Notes on a Minibinder Against a DUF721 Domain

The surface covered in this work was a greasy strip along two helices of the target and the short turn between them, with polar and charged residues at its margins. The target was a DUF721 domain-containing protein from Candidatus Doudnabacteria; DUF marks a domain of unknown function. The binder was a minibinder of 87 residues, a small bundle of helices. Structures and outcomes alike were computed: what follows rests on the plausible guesses of a structure prediction model, and nothing was measured at the bench.

Target sequence: MFNSLSKLLGDKFSRKDDLSKQIEIVKVFDVYREEMKNLFPEEEITVVSLKDKTLLIQLNNSVLANELRLREWNIISKINATMSKEVVKKIIYRF

Starting binder sequence: SILLEMAERAIATAKEYIKQEEPKSSFIANYLRDVLDSAKLVRSMILNGEGSPQDLRDGIFVLVNPLKDIAKRLGLDEEPLKWFDSQ

Folding the sequences together gives this model.
């Protein structure tokens, strides 16, 4: 149907709803990582996924998990304030 | 040629953004790889004398636009993309 390269490429890259969702997820991860560097700069904390407003965090020790649970509401509030909407409702910690 | 330089700059920028985004999001990295592969296709067409120069140029800008959008929204360095504003 189309012989134009620019039109074919335009059609290929026209879907922006999935991209926008993934960009939002990456921004949430960046906000969380920055806060973790401020609070626990020496700790290894892995941000795994964000699904259904649930942020999944991978840790290597339970003491850190307890510290993060104590601060969870403050961390969630900072993320949501930065994003100007409720993107995270809870955080799950995995070992 | 100018077209070749445009393609090479798009390729280099996509590669750099892939390096930065790959550890953060496989979806973003894969999207950027699709942009990179398309830029390499355009480069191949330029080198082989395929397609019209205007269509190749328009194709490159179609690829630069998502690079700009991603860089702006994720805070990546936009300096490599400013060169395209004068082309």
């Amino acid at each position: 149907m189309f012989n134009s390269l620019s039109k074919l490429l335009g059609d290929k890259f026209s879907r922006k709803d999935d991209l926008s969702k993934q960009i939002e997820i990456v921004k949430v991860f960046d906000v969380y990582r920055e806060e973790m560097k401020n609070l626990f700069p020496e700790e290894e904390i892995t941000v795994v996924s964000l699904k259904d407003k649930t942020l999944l965090i991978q840790l290597n020790n339970s003491v850190l998990a307890n510290e993060l649970r104590l601060r969870e509401w403050n961390i969630i509030s900072k993320i949501n304030a930065t994003m100007s909407k409720e993107v995270v409702k809870k955080i799950i910690y995995r070992f | 040629s100018i077209l070749l330089e445009m393609a090479e700059r798009a390729i280099a920028t996509a590669k750099e953004y892939i390096k930065q985004e790959e550890p953060k999001s496989s979806f973003i990295a894969n999207y950027l790889r699709d942009v990179l592969d398309s830029a390499k296709l355009v480069r191949s067409m330029i080198l082989n004398g395929e397609g019209s120069p205007q269509d190749l140029r328009d194709g490159i800008f179609v690829l630069v636009n998502p690079l700009k959008d991603i860089a702006k929204r994720l805070g990546l360095d936009e300096e490599p993309l400013k060169w395209f504003d004068s082309q």

In the starting model, three binder helices met the target. Binder helix 2 ran across the middle: F27 lay against target D18, L19 and Q22, I28 against target Q22 and I23, and Y31 against target F13 and L19, with a side-chain hydrogen bond to the backbone of F13. Binder D34, V35 and S38 also sat against F13. Binder helix 3 added V62 and L63 near target L9, I70 on L19, L74 on I23 and V26, and R73, which hydrogen-bonded to S20. At one end binder K24 formed a salt bridge with target D30; at the other, binder D55 reached target S4, L5 and S6. Each round below changed two or three binder residues and was compared with the baseline, the best design so far.

1. The first round combined F27Y, F61R and K72S. F27, on helix 2, packed against target D18, L19 and Q22, while F61 and K72, both on helix 3, had no steady contact with the target. The trio ranked better than the starting design and became the baseline. Y27 kept all three of the old contacts. Elsewhere, binder V62 now reached target S6, P66 reached F13, and D55 lost its hydrogen bond to S6. Tyrosine probably suited position 27 because it kept an aromatic ring while adding a polar group beside the polar residues D18 and Q22, though the other two mutations may have contributed.

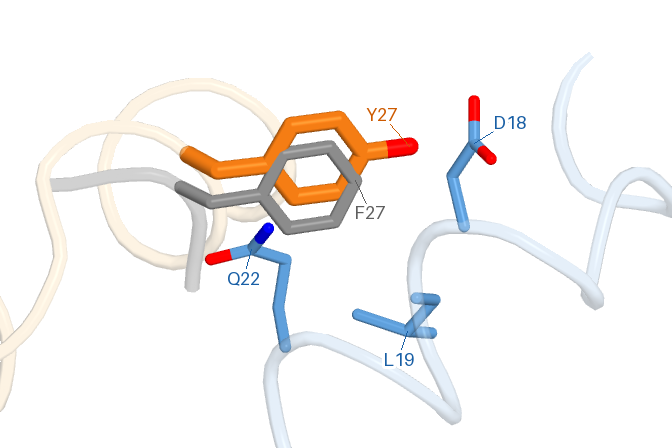
Close-up of F27Y, with the old side chain in gray, the new one in orange and target residues D18, L19 and Q22 in blue. The close-ups each come from a single predicted structure, whose polar contacts are dashed; only those that persist from model to model count as bonds in the text.

2. Next came I11E on helix 1 and L41E on helix 2, each trading a greasy side chain for a negatively charged one. Neither old residue had a steady contact with the target. The prediction hardly moved, and the baseline stayed as it was. The new glutamates touched nothing on the target either, which probably explains the flat result. Binder S38 picked up a hydrogen bond to target K12, with no visible benefit.

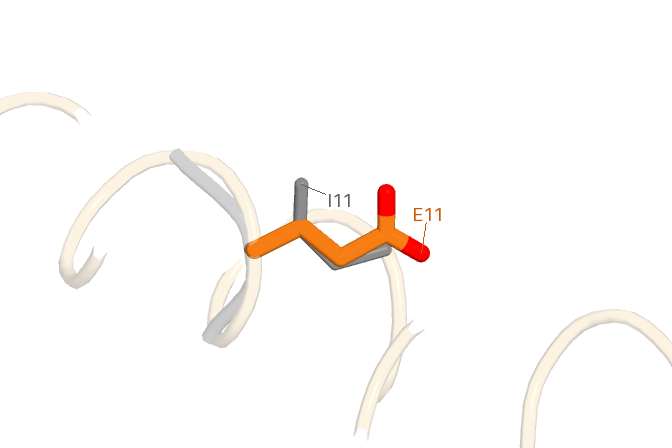
Close-up of I11E, where no target residue is close enough to be drawn.

3. This round paired Y31R with V35F, one turn apart on helix 2. Y31 packed on target F13 and L19 and hydrogen-bonded to the backbone of F13; V35 packed on F13 too. Together the mutations were predicted to destabilize the complex severely, and they were dropped. The model no longer placed the binder with any confidence, so there were no new contacts to read. A likely factor was the loss of an aromatic ring at 31 in favor of a charged chain, but the pair cannot be separated.

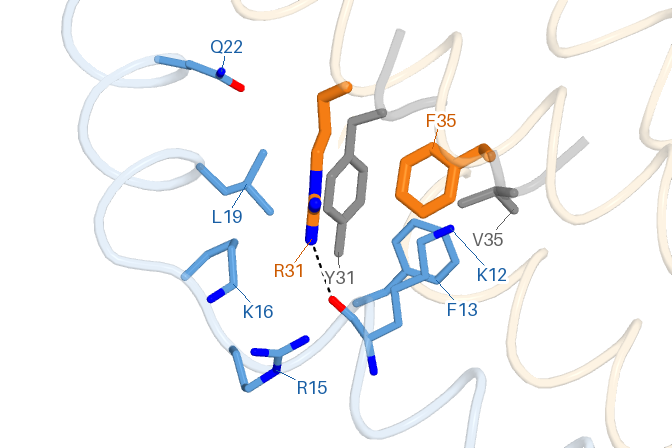
Close-up of Y31R and V35F, with target residues K12, F13, R15, K16, L19 and Q22.

4. V35Y was tried with L74F. In the baseline, V35 sat against target F13, and L74, near the end of helix 3, filled a space beside target I23 and V26. Both mutations put a larger aromatic side chain where a smaller aliphatic one had been. The variant came out far behind in the prediction, and the baseline was kept. Again the placement of the binder became unreliable. Too much bulk in a closely packed region is a reasonable inference, without showing which position suffered more.

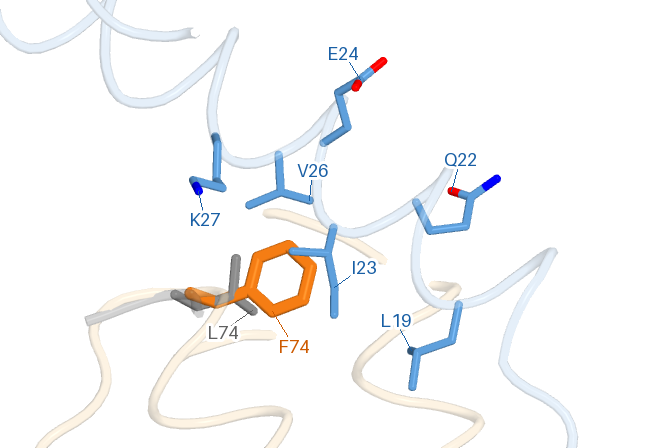
Close-up of L74F, the variant laid onto the earlier design's pose, with target residues L19, Q22, I23, E24, V26 and K27.

5. S38N and D55E were both modest changes. S38 on helix 2 packed against target F13. D55, at the start of helix 3, lay against target S4 and L5, and its side chain hydrogen-bonded to the backbone of L5. The pair ranked level with the baseline, which was not replaced. N38 still met F13 and added L9, whereas E55 shifted to N3 and L5 and gave up the hydrogen bond. Keeping the negative charge at 55 and a small polar group at 38 may have been enough to hold things even.

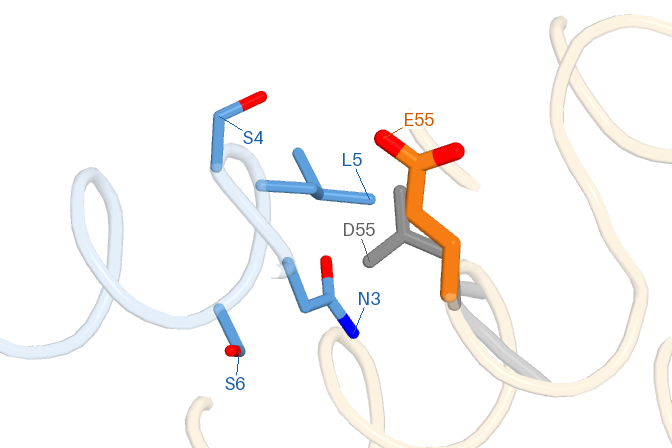
Close-up of D55E, with target residues N3, S4, L5 and S6.

6. Two positively charged residues were replaced here, through K24S and R73I. K24 held the salt bridge with target D30. R73 hydrogen-bonded to target S20 and packed on S20 and I23. The double mutant ranked far worse and was set aside. S24 made only marginal contact with K27 and D30, while I73 still packed on S20 and I23 but had no hydrogen bond. Binder I28 also lost Q22, and V62 lost S6; D55 regained its bond to S6. The probable cost was the loss of charged and polar pairing, though its division between the two positions is unknown.

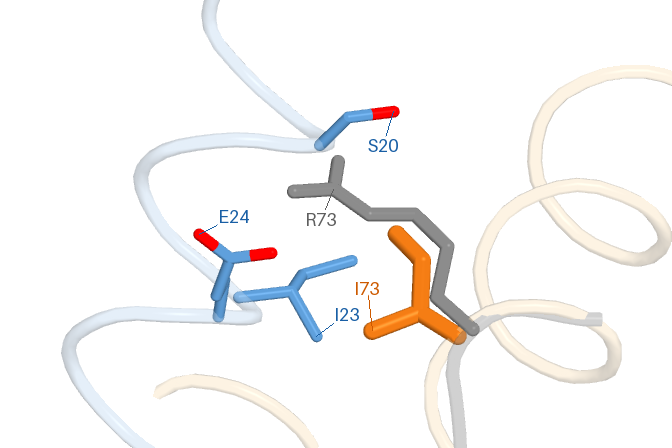
Close-up of R73I, the old binder laid onto the new pose, with target residues S20, I23 and E24.

7. V42L lengthened a greasy side chain on helix 2 that had only grazed target L5 and L9. D69S, on helix 3, removed a charge that had made slight contact with target L19. The combination came out behind in the prediction, so the baseline stood. L42 did pack on L5 and L9 as a larger side chain might, yet S69 lost its touch on L19. The contacts do not explain the result well: more greasy contact at 42 did not bring a better rank.

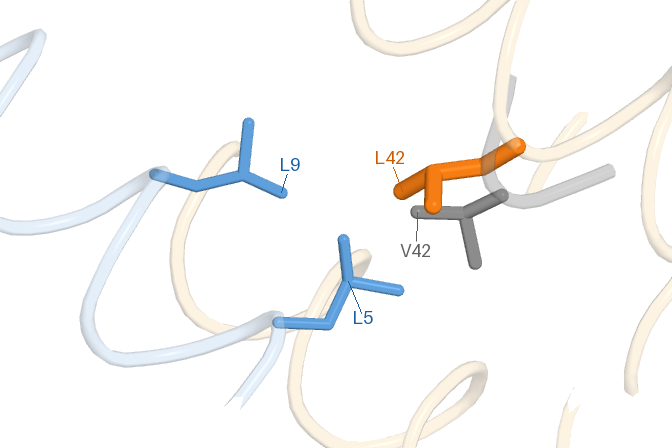
Close-up of V42L, with target residues L5 and L9.

8. I28L and I70T were made together. I28 on helix 2 packed on target Q22 and I23, and I70 on helix 3 packed on target L19. This version was predicted to destabilize the complex by a wide margin, and it was not carried forward. L28 moved to Q22 and V26, losing I23, while T70 barely reached L19. The disturbance spread: K24 lost its salt bridge with D30, its backbone bonding to R33 instead, and Y27 left D18 and L19 for I25. D69 now packed on L19. Threonine, smaller and more polar, was probably a poor partner for greasy L19.

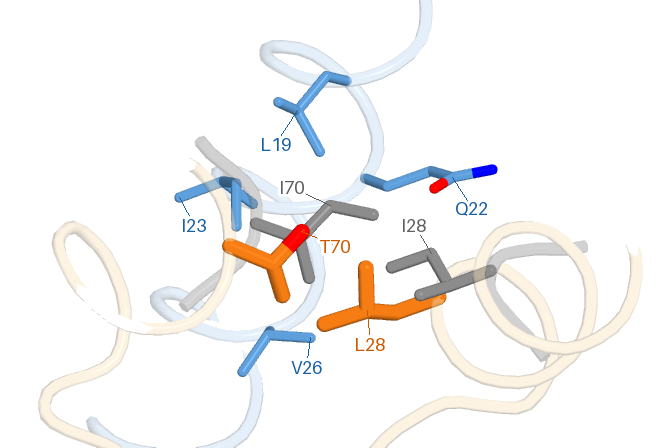
Close-up of I28L and I70T, with target residues L19, Q22, I23 and V26.

9. The next set was M45L, G59L and I70A. M45 on helix 2 packed on target L5; G59 on helix 3 ran close by L5, S6 and L9 with little real contact; I70 packed on L19. All three together ranked far worse, leaving the baseline unchanged. No trustworthy placement of the binder came back. Swapping glycine for leucine may have pushed bulk into a tight spot, but the loss of I70's larger side chain could equally have mattered.

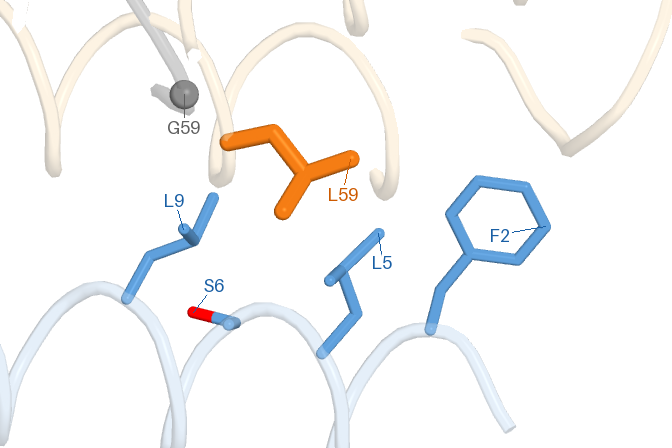
Close-up of G59L, with target residues F2, L5, S6 and L9.

10. K24R, Y27R and D55S were combined. K24 bridged to target D30, Y27 packed on D18, L19 and Q22, and D55 met S4 and L5 with a hydrogen bond to the L5 backbone. The trio ranked worse, and the baseline remained. R24 kept the salt bridge, and its backbone also bonded to R33. R27, however, held only Q22, and S55 was left with faint contact to N3 and L5. Binder S25 gained V26. The loss of the aromatic ring at 27 was a likely contributor, alongside the weakened contact at 55.

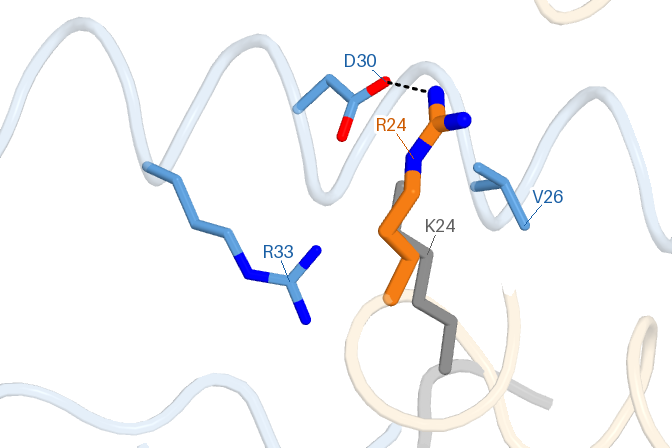
Close-up of K24R, with target residues V26, D30 and R33.

11. E21R and Y27Q followed. E21 on helix 1 had brushed target V26, and Y27 again held D18, L19 and Q22. The prediction placed this pair behind the baseline, which was retained. R21 took up a salt bridge with D30, but K24 lost its own, so the charge pairing moved rather than grew. Q27 kept only a light touch on Q22. Binder V62 and P66 lost S6 and F13, while D55 recovered its bond to S6 and S25 gained V26. A polar chain without a ring probably covered L19 less well.

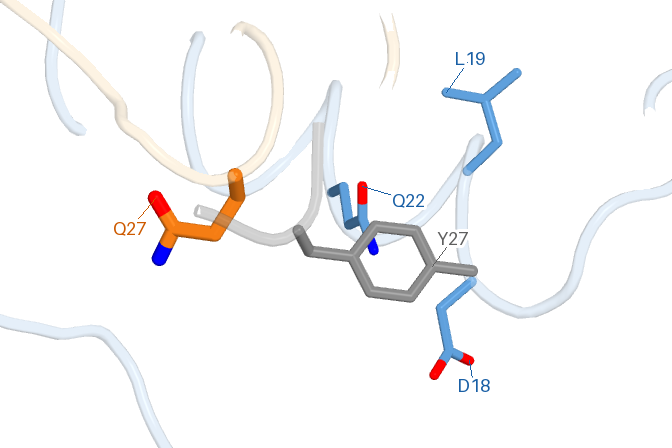
Close-up of Y27Q, with target residues D18, L19 and Q22.

12. G51L changed a loop residue with no steady target contact, and P66V changed a helix 3 residue packed on target F13. The pair was predicted to stabilize the complex and became the new baseline. L51 now packed on L5, and V66 stayed on F13. D55 lost both its packing on L5 and its hydrogen bond to the L5 backbone. The added greasy contact from L51 plausibly outweighed that loss, although P66V may share the credit.

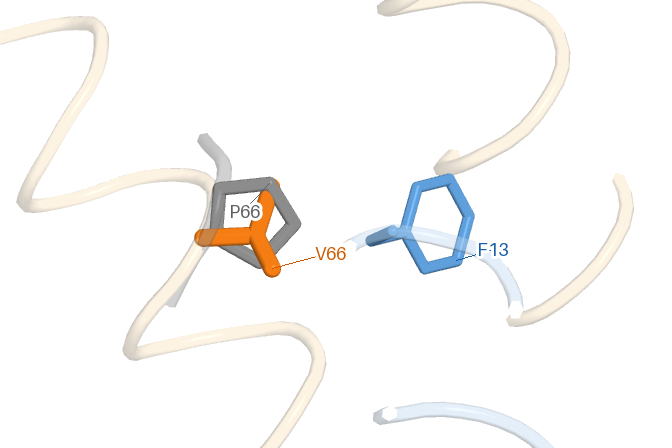
Close-up of P66V, with target residue F13.

13. E21M replaced a charged residue that only grazed target V26. F84M, on helix 4, altered a side chain with no steady target contact. This design ranked better, and both mutations entered the baseline. M21 packed properly on V26, while binder I28 gave up its own contact there; M84 still touched nothing on the target. A flexible greasy chain was probably a better match for V26 than a charged one.

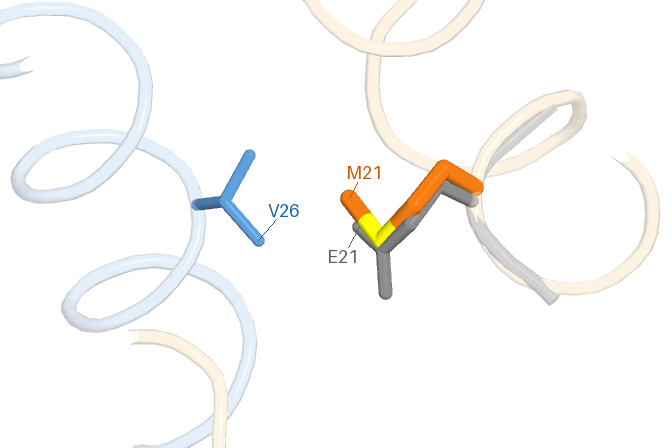
Close-up of E21M, with target residue V26.

14. M21F and R73Y both brought in aromatic rings. M21 packed on target V26. R73 hydrogen-bonded to S20, packed on S20 and I23, and also bonded to K27 through its own backbone. The outcome was a large predicted loss, and the baseline was kept. F21 stayed on V26, and Y73 kept I23 and the backbone bond to K27, but all contact with S20 was gone. Losing arginine's polar pairing with S20 is the likeliest reason visible in the contacts.

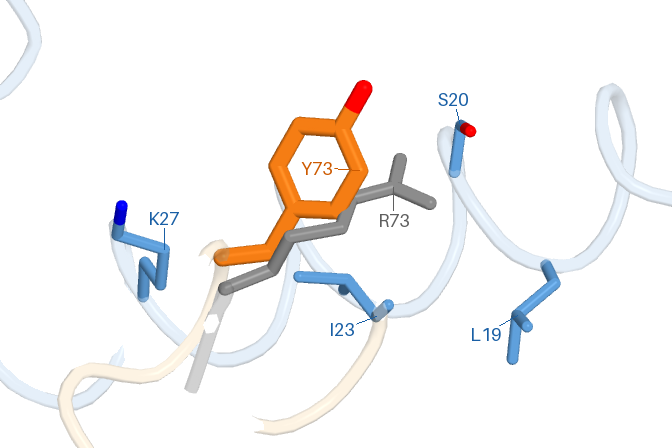
Close-up of R73Y, with target residues L19, S20, I23 and K27.

15. D34Y and L74K changed the character of two contact residues. D34 on helix 2 packed on target F13, and L74 on helix 3 packed on I23 and V26. The variant fell far behind in the prediction and was discarded. The binder could not be placed reliably. A charged lysine was probably ill suited to the greasy space by I23 and V26, though D34Y may also have done harm.

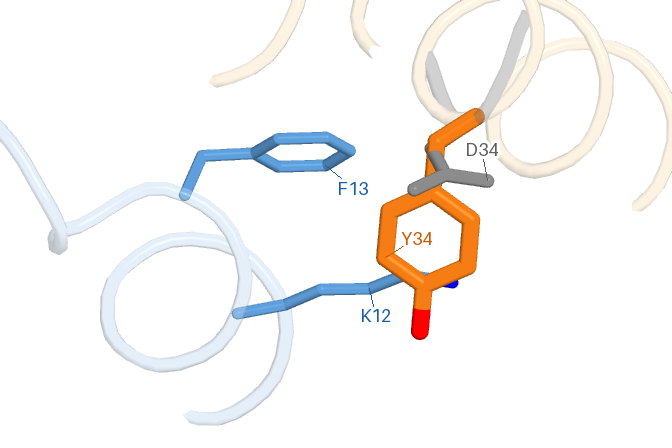
Close-up of D34Y, the variant laid onto the earlier design's pose, with target residues K12 and F13.

16. I11E returned, this time with W83Y on helix 4. Neither I11 nor W83 had a steady target contact. The ranking was essentially unchanged, and the baseline stayed. E11 and Y83 did not touch the target, in keeping with positions that lie away from the interface.

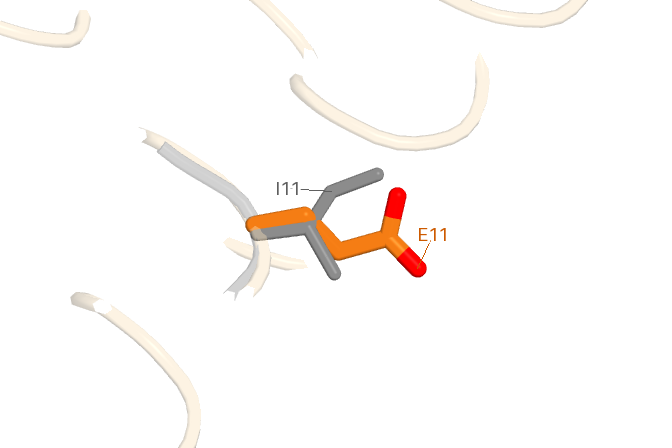
Close-up of I11E, where no target residue is close enough to be drawn.

17. D34R reversed the charge at a residue packed on target F13, and L56I reshaped a helix 3 side chain that only skimmed L5. The two together made no real difference to the predicted rank, so the baseline was not changed. R34 still packed on F13, and I56 still skimmed L5. Binder S38 gained a hydrogen bond to K12, and M45 packed on L5. Arginine's long chain could apparently cover F13 as well as aspartate had.

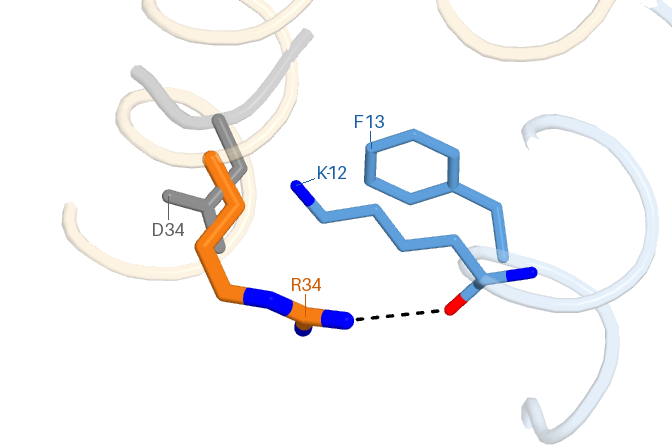
Close-up of D34R, with target residues K12 and F13.

The best design overall was therefore the one from round 13, carrying F27Y, F61R, K72S, G51L, P66V, E21M and F84M. It ranked far better than the starting design in the prediction, and its interface was modelled with confidence.

Final binder sequence: SILLEMAERAIATAKEYIKQMEPKSSYIANYLRDVLDSAKLVRSMILNGELSPQDLRDGIRVLVNVLKDIASRLGLDEEPLKWMDSQ

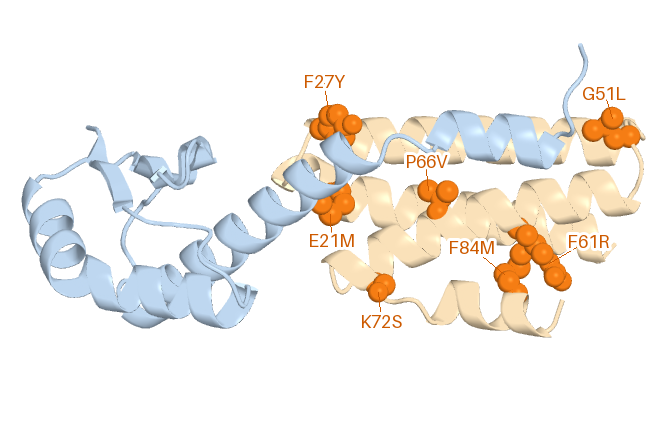
The whole final complex, with the target in pale blue, the binder in pale orange and the side chains that differ from the start as orange spheres.

What the predictions favored for this target was a mostly greasy interface with a few well-placed polar partners. Along the middle, binder Y31, V35, L63 and V66 covered target F13, with Y31 and I70 on L19. Changes at 31, 35 and 70 came only in combinations that ranked far worse, so the safest reading is to keep the tyrosine, the compact valine and the full-sized isoleucine. Position 27 favored an aromatic ring: tyrosine appeared in a better design, arginine and glutamine in worse ones.

Toward target I23 and V26, the predictions favored leucine at 74 over phenylalanine or lysine, and methionine at 21 over glutamate, arginine or phenylalanine, always with other mutations present. Near target L5, a greasy residue at 51 looked useful, but extra bulk at 42 or 59 came with poorer ranks.

The polar partners deserve equal care. A positive charge at 24 could pair with target D30, and arginine at 73 could bond to S20; both designs that replaced R73 ranked far worse. Position 34 tolerated arginine, and 55 tolerated glutamate, so neither seemed to demand one exact side chain. Positions 11, 41 and 83, away from the target, offered little to gain. The main things to avoid were charge against the greasy center, oversized rings in its tight spots, and the loss of polar partners at its edge.